Mutating a nanobody against a KaiB domain-containing protein

The target is a KaiB domain-containing protein from Cyanobacteriota: MGKDWQFEVYFLPDSRYGGRGMLQELRKLLQQRLGENYELMEIDVGAAPEQAEANRVVAIPTLIRRRPLPECRYLGAIDAAKLDCLLELPTQELQ

The starting nanobody, numbered sequentially along the chain: QVQLVESGGGLVQPGGSLRLSCAASGFTFPIDYMAWFRQAPGKEREGVSWLNSDGSSTTYVDSVKDRFTISRHNANNTVYLQMNMLKPEDTAIYYCAALVLVPGGDTNLLFIYWGQGTQVTVSS

Predicted structure:
Amino acid sequence: MGKDWQFEVYFLPDSRYGGRGMLQELRKLLQQRLGENYELMEIDVGAAPEQAEANRVVAIPTLIRRRPLPECRYLGAIDAAKLDCLLELPTQELQ
Amino acid sequence: QVQLVESGGGLVQPGGSLRLSCAASGFTFPIDYMAWFRQAPGKEREGVSWLNSDGSSTTYVDSVKDRFTISRHNANNTVYLQMNMLKPEDTAIYYCAALVLVPGGDTNLLFIYWGQGTQVTVSS
């Protein structure tokens, strides 16, 4: 764990609202912006609903930036603009 | 009003079989995932098997593969766990879980519902 950027994404891969396509896009966007300087933990909520509850995940998908501090999160579909905002934020915005 | 009710637990000898069912009621949205979990005395709850809404994706933890089968009834919210070749290590409270996604603009709100559990005891 020597990466400057550490993320967790909570998703449901085969739900009726999709999930695998968004996850593939997220991986692509992260690679394009950060190269190899990130780690992404992909948390399938179907397999780990208690982990989602413990982290107070109330929406799918949810992306949590664990590093750099402070921690922040975005709820809902992740696109390039939302990821770029997350990469630039020094603190989590409440909206 | 929303309820998950497990049934079918009991005492069985090693090598025996049980069929658990989970009846879901009061849901106003389709259930996106149905899952079985179990918790043995003194251990953390662990996943056993889960499936998505149309049954196209089913998953099992390695320790139950080829012995347990998860299924869902057509056109209702009942899920089953057929447990064969039961071992003392399968002794646990078995819980049903339902995951519901409710659309809300560009987000899907996640709701997780748990049943009360049904005891399965495998004793020689």
């Amino acid at each position: 764990m020597g990466k400057d950027w550490q993320f967790e994404v909570y998703f449901l891969p085969d739900s009726r609202y999709g999930g695998r396509g968004m996850l593939q896009e997220l991986r692509k966007l992260l690679q394009q912006r950060l190269g190899e300087n990130y780690e992404l933990m992909e948390i399938d909520v179907g397999a780990a609903p208690e982990q989602a509850e413990a982290n107070r995940v109330v929406a799918i998908p949810t992306l949590i930036r664990r590093r750099p501090l402070p921690e922040c999160r975005y709820l809902g579909a992740i696109d390039a603009a939302k990821l770029d905002c997350l990469l630039e934020l020094p603190t989590q915005e409440l909206q | 009003q929303v309820q998950l009710v497990e049934s079918g637990g009991g005492l069985v000898q090693p090598g025996g079989s049980l069929r658990l069912s989970c009846a879901a009621s009061g849901f106003t949205f389709p259930i996106d995932y149905m899952a079985w979990f179990r918790q043995a005395p003194g251990k953390e709850r662990e996943g056993v098997s889960w499936l998505n809404s149309d049954g196209s994706s089913t998953t099992y933890v390695d320790s139950v593969k080829d012995r347990f089968t998860i299924s869902r009834h057509n056109a209702n919210n009942t899920v089953y766990l057929q447990m064969n070749m039961l071992k003392p290590e399968d002794t646990a409270i078995y819980y049903c879980a339902a995951l519901v996604l409710v659309p809300g603009g560009d987000t899907n709100l996640l709701f997780i519902y748990w049943g009360q559990g049904t005891q399965v005891t495998v004793s020689s």

All structures and effects here are computed, not measured, so real binding may differ.

1. With Asn108→Phe in CDR3, the binder is predicted to hold the target more firmly than the starting design does. Asn108 rests against target Tyr17 and makes a backbone hydrogen bond with Ile60. Phe keeps both and also reaches Arg16. A flat ring plausibly suits these aromatic and arginine neighbours better than a small amide. This variant becomes the reference, the best design so far.

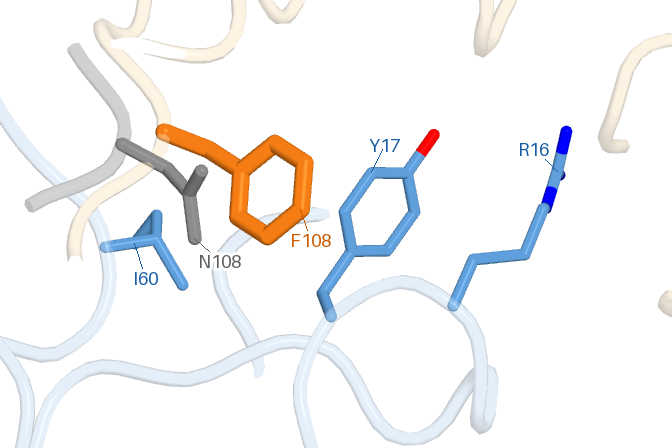
Asn108→Phe beside target Arg16, Tyr17 and Ile60, with the old side chain gray, the new one orange and target residues blue. Here and below, any dashes link polar atoms that lie close in one sampled model; a bond that most other predictions lack is treated as absent in the text.

2. The CDR3 variant Ile112→Val behaves as a severely compromised binder in the model. Ile112 lies against the target helix at Pro49 and Glu53, whereas Val yields no reliable complex. Losing even one carbon may leave this spot underfilled.

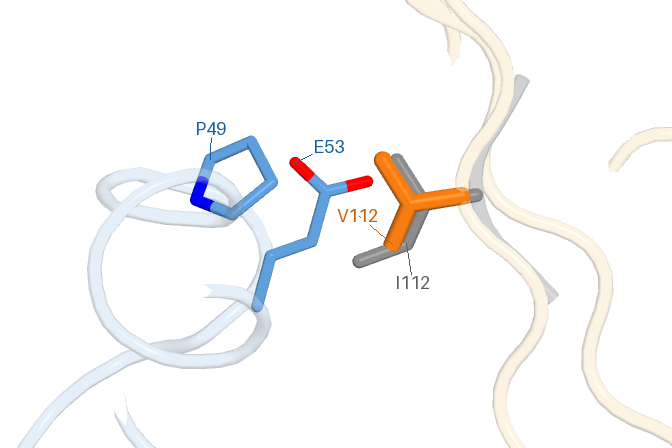
Ile112→Val with target Pro49 and Glu53.

3. Predicted affinity increases following Asn52→Met in CDR2. Asn only grazes target Asp14, while the longer, flexible Met settles against it. Nearby, binder Asp54 gains a salt bridge to target Arg16, though some CDR3 packing is lost. Better filling beside this target loop is a likely explanation, and Met52 joins Phe108 in the reference.

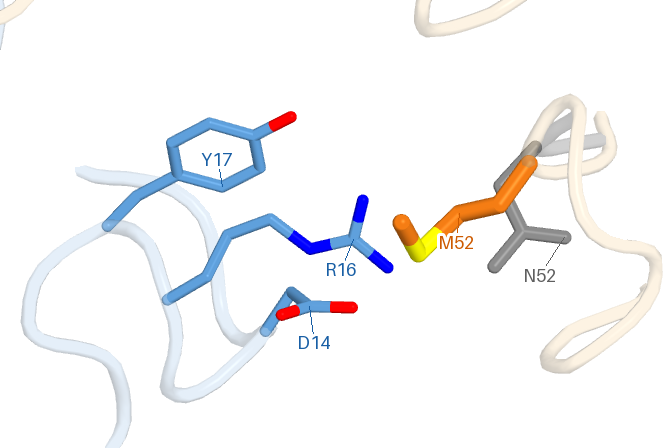
Asn52→Met with target Asp14, Arg16 and Tyr17.

4. Set against the reference, Leu101→Phe in CDR3 is predicted to bind worse. Leu sits among target Leu12, Tyr17 and Ile60. Phe touches these and adds Val45, but binder Met52 loses Asp14. The ring may be the wrong shape here despite its wider reach, so Leu stays.

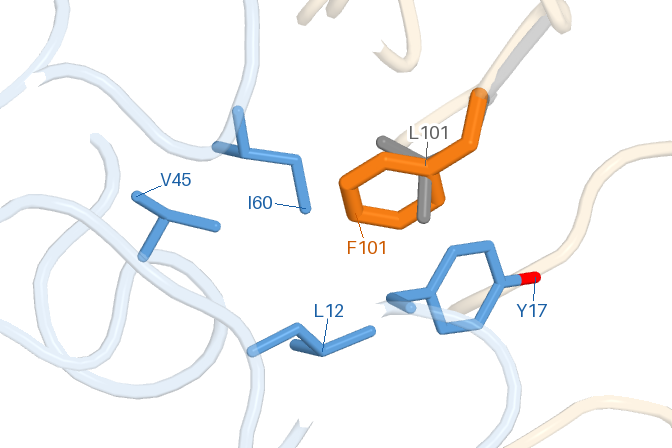
Leu101→Phe with target Leu12, Tyr17, Val45 and Ile60.

5. For Leu101→Ile, modelled binding is lower. Ile keeps target Leu12 and Tyr17 but misses Ile60, and binder Phe108 trades Arg16 for Ile60. Since Ile is Leu's isomer, branched closer to the backbone, shape seems to matter beyond hydrophobicity.

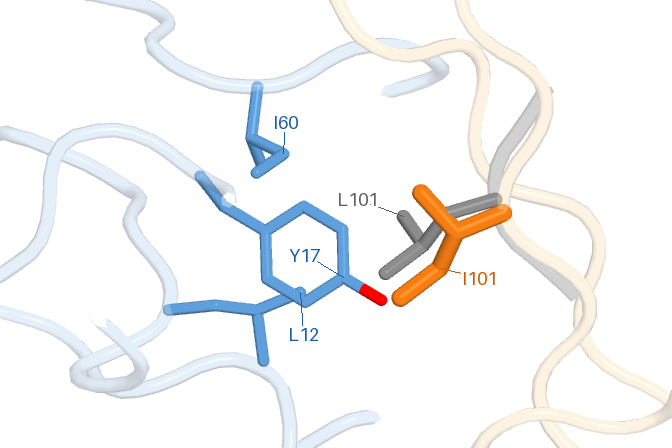
Leu101→Ile with target Leu12, Tyr17 and Ile60.

6. The computed effect of Tyr33→Asn in CDR1 is negative for binding. Tyr leans on target Leu12, while Asn only brushes Leu12 and Gly46. Binder Met52 picks up Leu12 as Leu101 loses it, and the salt bridge to target Arg16 passes from Asp54 to Asp32. A polar amide is probably a poor neighbour for this nonpolar patch.

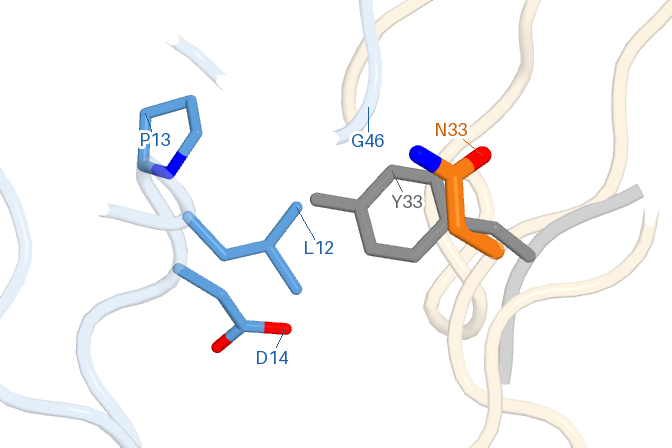
Tyr33→Asn with target Leu12, Pro13, Asp14 and Gly46.

7. With Leu99→Val in CDR3, the binder is expected to grip the target far less firmly. Leu99 makes a hydrophobic contact with target Val45, and the variant has no dependable binding arrangement. Val may simply be too short to bridge the gap.

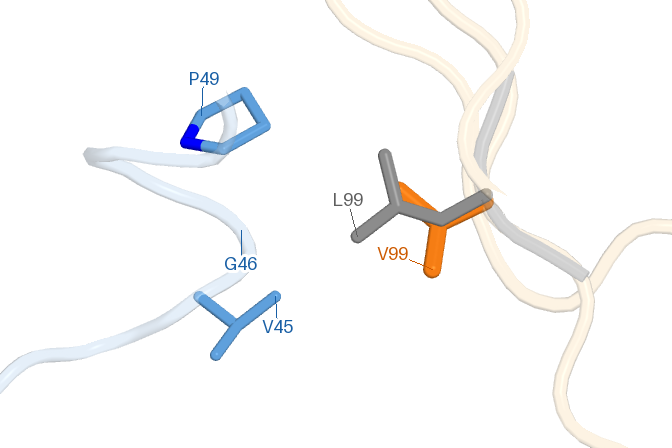
Leu99→Val with target Val45, Gly46 and Pro49.

8. The CDR3 variant Leu110→Tyr is modelled as a much poorer binder. Leu110 touches target Val45 while its backbone hydrogen-bonds to that of Val58. With Tyr, the model cannot place the binder convincingly, perhaps because the large ring crowds a site so close to a backbone pairing.

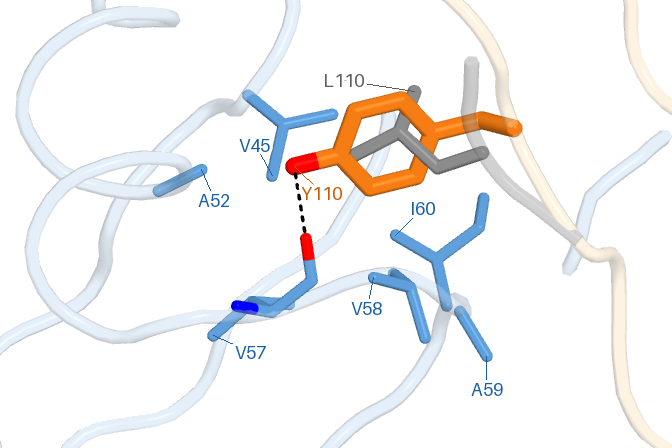
Leu110→Tyr with target Val45, Ala52, Val57, Val58, Ala59 and Ile60.

9. Following Asp54→Pro in CDR2, predicted affinity is roughly maintained. Asp54 forms a salt bridge with target Arg16 but also sits near the like-charged Asp14. Pro makes no lasting target contact, so losing the attraction and the repulsion together may cancel out. The reference keeps Asp.

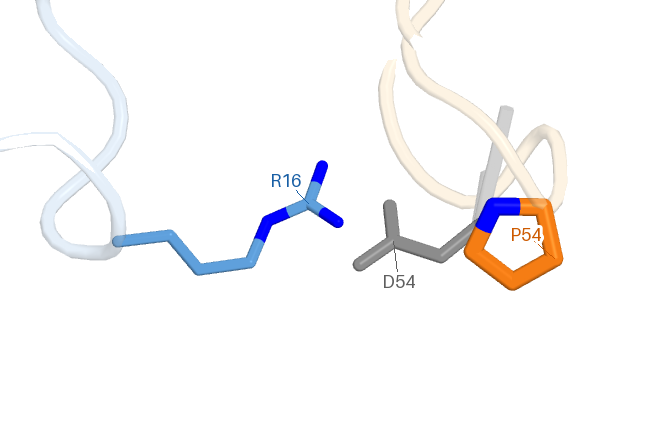
Asp54→Pro with target Arg16.

10. The reversion Phe108→Asn comes out far worse than the reference in the prediction. Phe covers target Arg16 and Tyr17, and without it no credible complex emerges. That supports a role for the ring, although the contacts do not explain why the starting design could dock with Asn here.

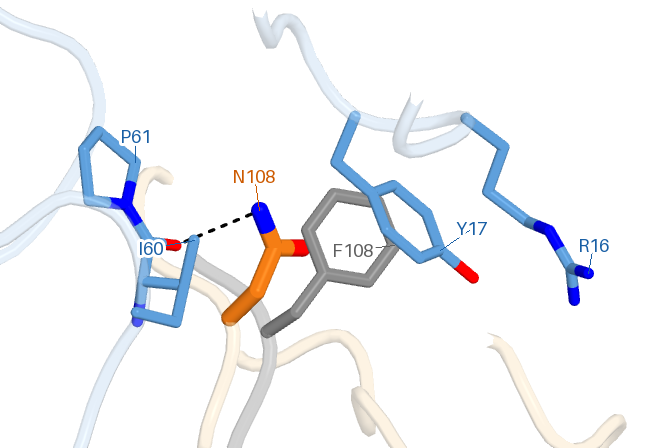
Phe108→Asn with target Arg16, Tyr17, Ile60 and Pro61.

11. For Asp106→His in CDR3, computed binding is about steady. Asp touches target Gly76, pairs its backbone with Ala77 and forms a salt bridge with Lys82. His merely skims Gly76 and Ala77. Those interactions therefore look dispensable, possibly because water competes for such polar contacts. Asp is retained.

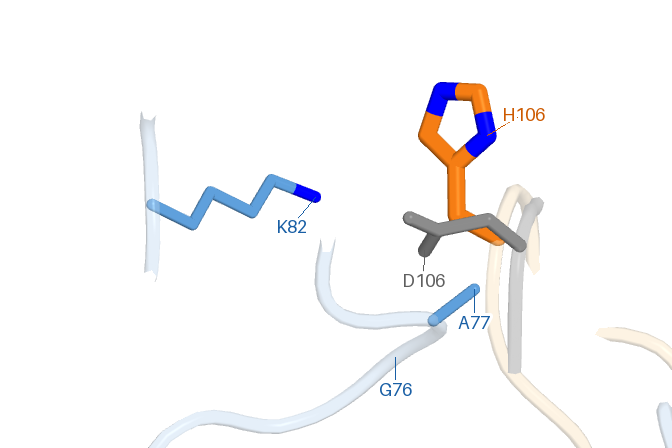
Asp106→His with target Gly76, Ala77 and Lys82.

12. The computed outcome of Phe108→Trp is essentially flat for binding. Trp keeps the packing against target Tyr17 and the backbone bond to Ile60 but lets go of Arg16. This suggests that the ring's contact with Tyr17 matters more than its contact with Arg16. Phe remains in the reference.

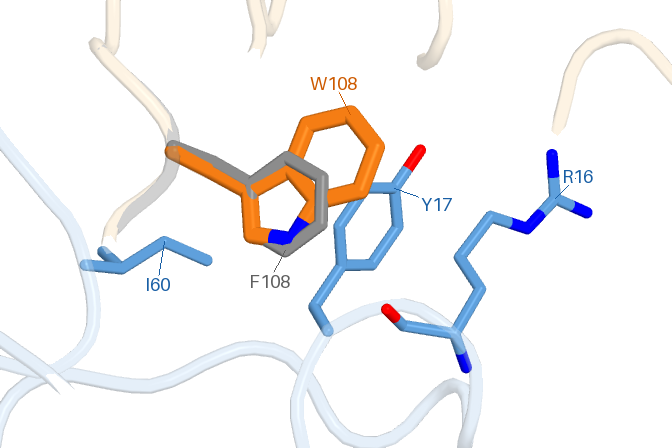
Phe108→Trp with target Arg16, Tyr17 and Ile60.

13. With Phe108→Ile, the binder's predicted hold is much weaker. The ring against target Arg16 and Tyr17 gives way to a branched aliphatic chain, and no trustworthy complex results. Hydrophobicity alone appears insufficient.

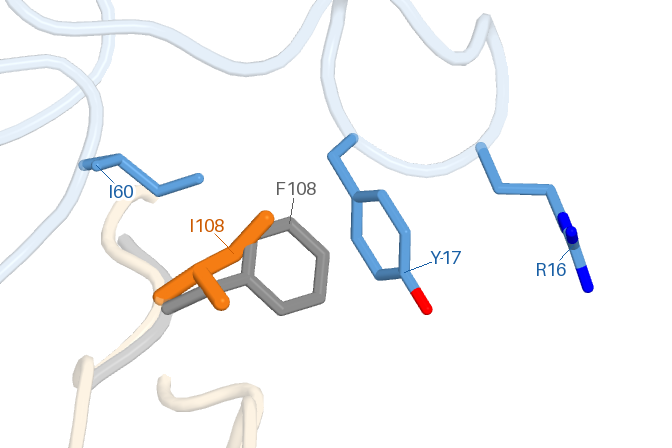
Phe108→Ile with target Arg16, Tyr17 and Ile60.

14. Variant Phe108→Leu behaves as a badly weakened binder in the model, again without a well-defined complex. Leu branches at the same carbon as Phe, so Ile's early branching is unlikely to be the whole problem. What both lack is a broad aromatic face to lay against target Tyr17.

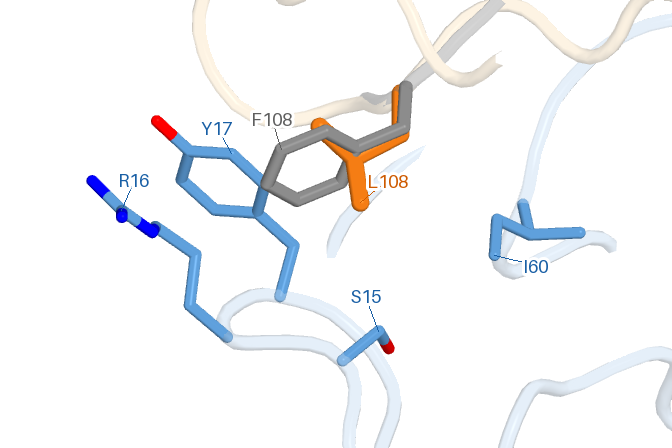
Phe108→Leu with target Ser15, Arg16, Tyr17 and Ile60.

15. Expected affinity falls steeply following Ile112→His. A polar ring replaces the aliphatic contact with target Pro49 and Glu53, and the binder's placement becomes uncertain. His could in principle hydrogen-bond to a glutamate, but close nonpolar packing seems to count for more here.

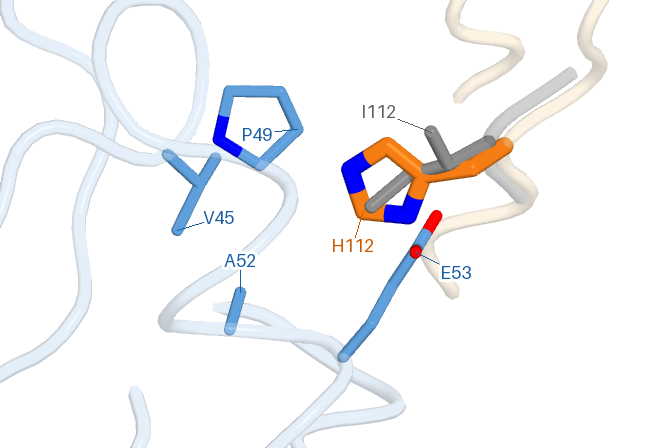
Ile112→His with target Val45, Pro49, Ala52 and Glu53.

16. Compared with the reference, Leu110→Phe is predicted to bind far worse. Phe keeps target Val45 and the backbone bond to Val58, and spreads across Ala52 and the stretch from Val57 to Ile60. Meanwhile binder Leu99 loses Val45 and gains Leu12, Thr107 loses Gly76, and Phe108 loses Arg16. The ring may be wedging its neighbours aside. Taken with Tyr, this points to bulk rather than the hydroxyl as the trouble.

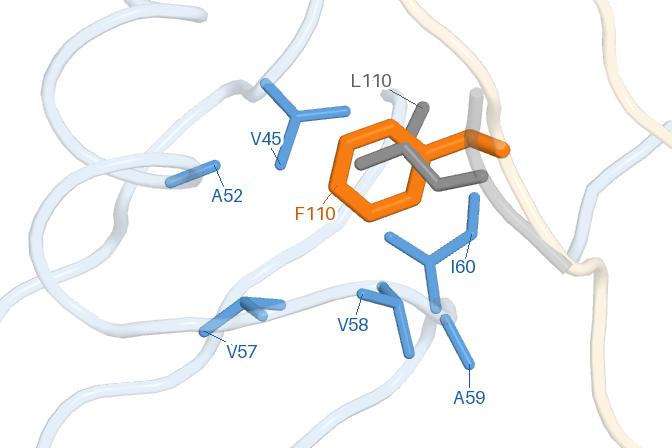
Leu110→Phe with target Val45, Ala52, Val57, Val58, Ala59 and Ile60.

17. For Ile112→Trp, modelled binding is much lower, with no reliable complex. The indole is probably too large for the space Ile fills beside target Pro49 and Glu53. Smaller, more polar and larger replacements all fare badly, which suggests a closely matched fit.

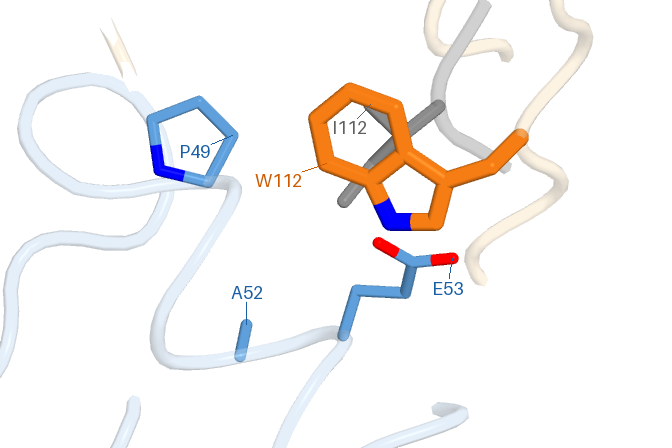
Ile112→Trp with target Pro49, Ala52 and Glu53.

18. The computed effect of Tyr33→Leu is strongly positive for binding. Unlike Tyr, Leu makes only glancing contact with target Leu12, and likewise with Gly46. Binder Met52 takes over Leu12 from Leu101, Ser56 gains a hydrogen bond to target Arg16, and Phe108 loses Arg16. Asn allowed a similar handover at Leu12, so making room cannot be the whole story. Leu may do so while keeping the patch nonpolar, though the contacts do not fully explain the size of the gain. The mutation is kept.

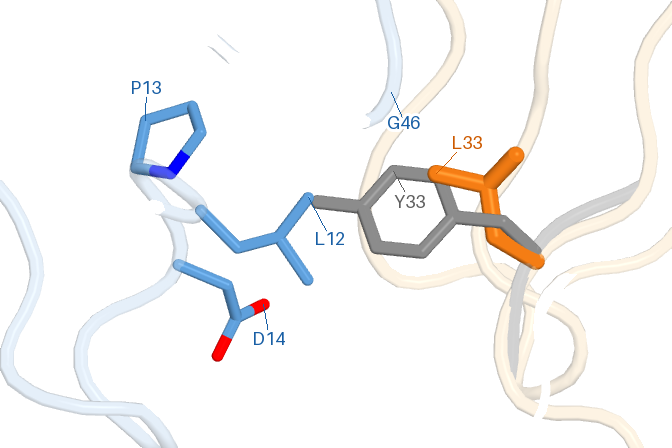
Tyr33→Leu with target Leu12, Pro13, Asp14 and Gly46.

The best design overall carries Tyr33→Leu, Asn52→Met and Asn108→Phe. It has a confidently modelled interface and is predicted to bind far better than the starting nanobody: QVQLVESGGGLVQPGGSLRLSCAASGFTFPIDLMAWFRQAPGKEREGVSWLMSDGSSTTYVDSVKDRFTISRHNANNTVYLQMNMLKPEDTAIYYCAALVLVPGGDTFLLFIYWGQGTQVTVSS

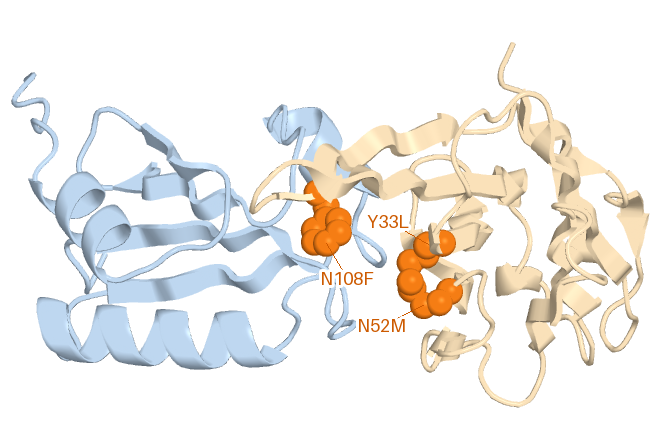
The final complex, with the target pale blue, the binder pale orange and the mutated side chains as orange spheres.

For this target, the predictions favor well-fitted nonpolar side chains, especially in CDR3. Binder position 108 needs an aromatic ring, Phe or Trp, against target Tyr17. Leu99 and Leu110 cover target Val45, Leu101 meets Tyr17 and Ile60, and Ile112 fits against Pro49 and Glu53. The backbones of binder residues 108 and 110 pair with target Ile60 and Val58. Around target Leu12, the preferred combination is Met at 52 and Leu at 33. Framework residues Phe37, Arg45 and Trp114 also meet the target helix around Pro49 and Glu50, but are untested.

The predictions argue against shortening 99 or 112, placing rings at 101, 110 or 112, swapping Leu101 for Ile, and putting Asn at 33 or a nonaromatic residue at 108. The salt bridges from binder Asp54 and Asp106 each appear optional. Extra contact alone is a poor guide, since Phe at 101 or 110 touches more of the target yet is predicted to bind worse.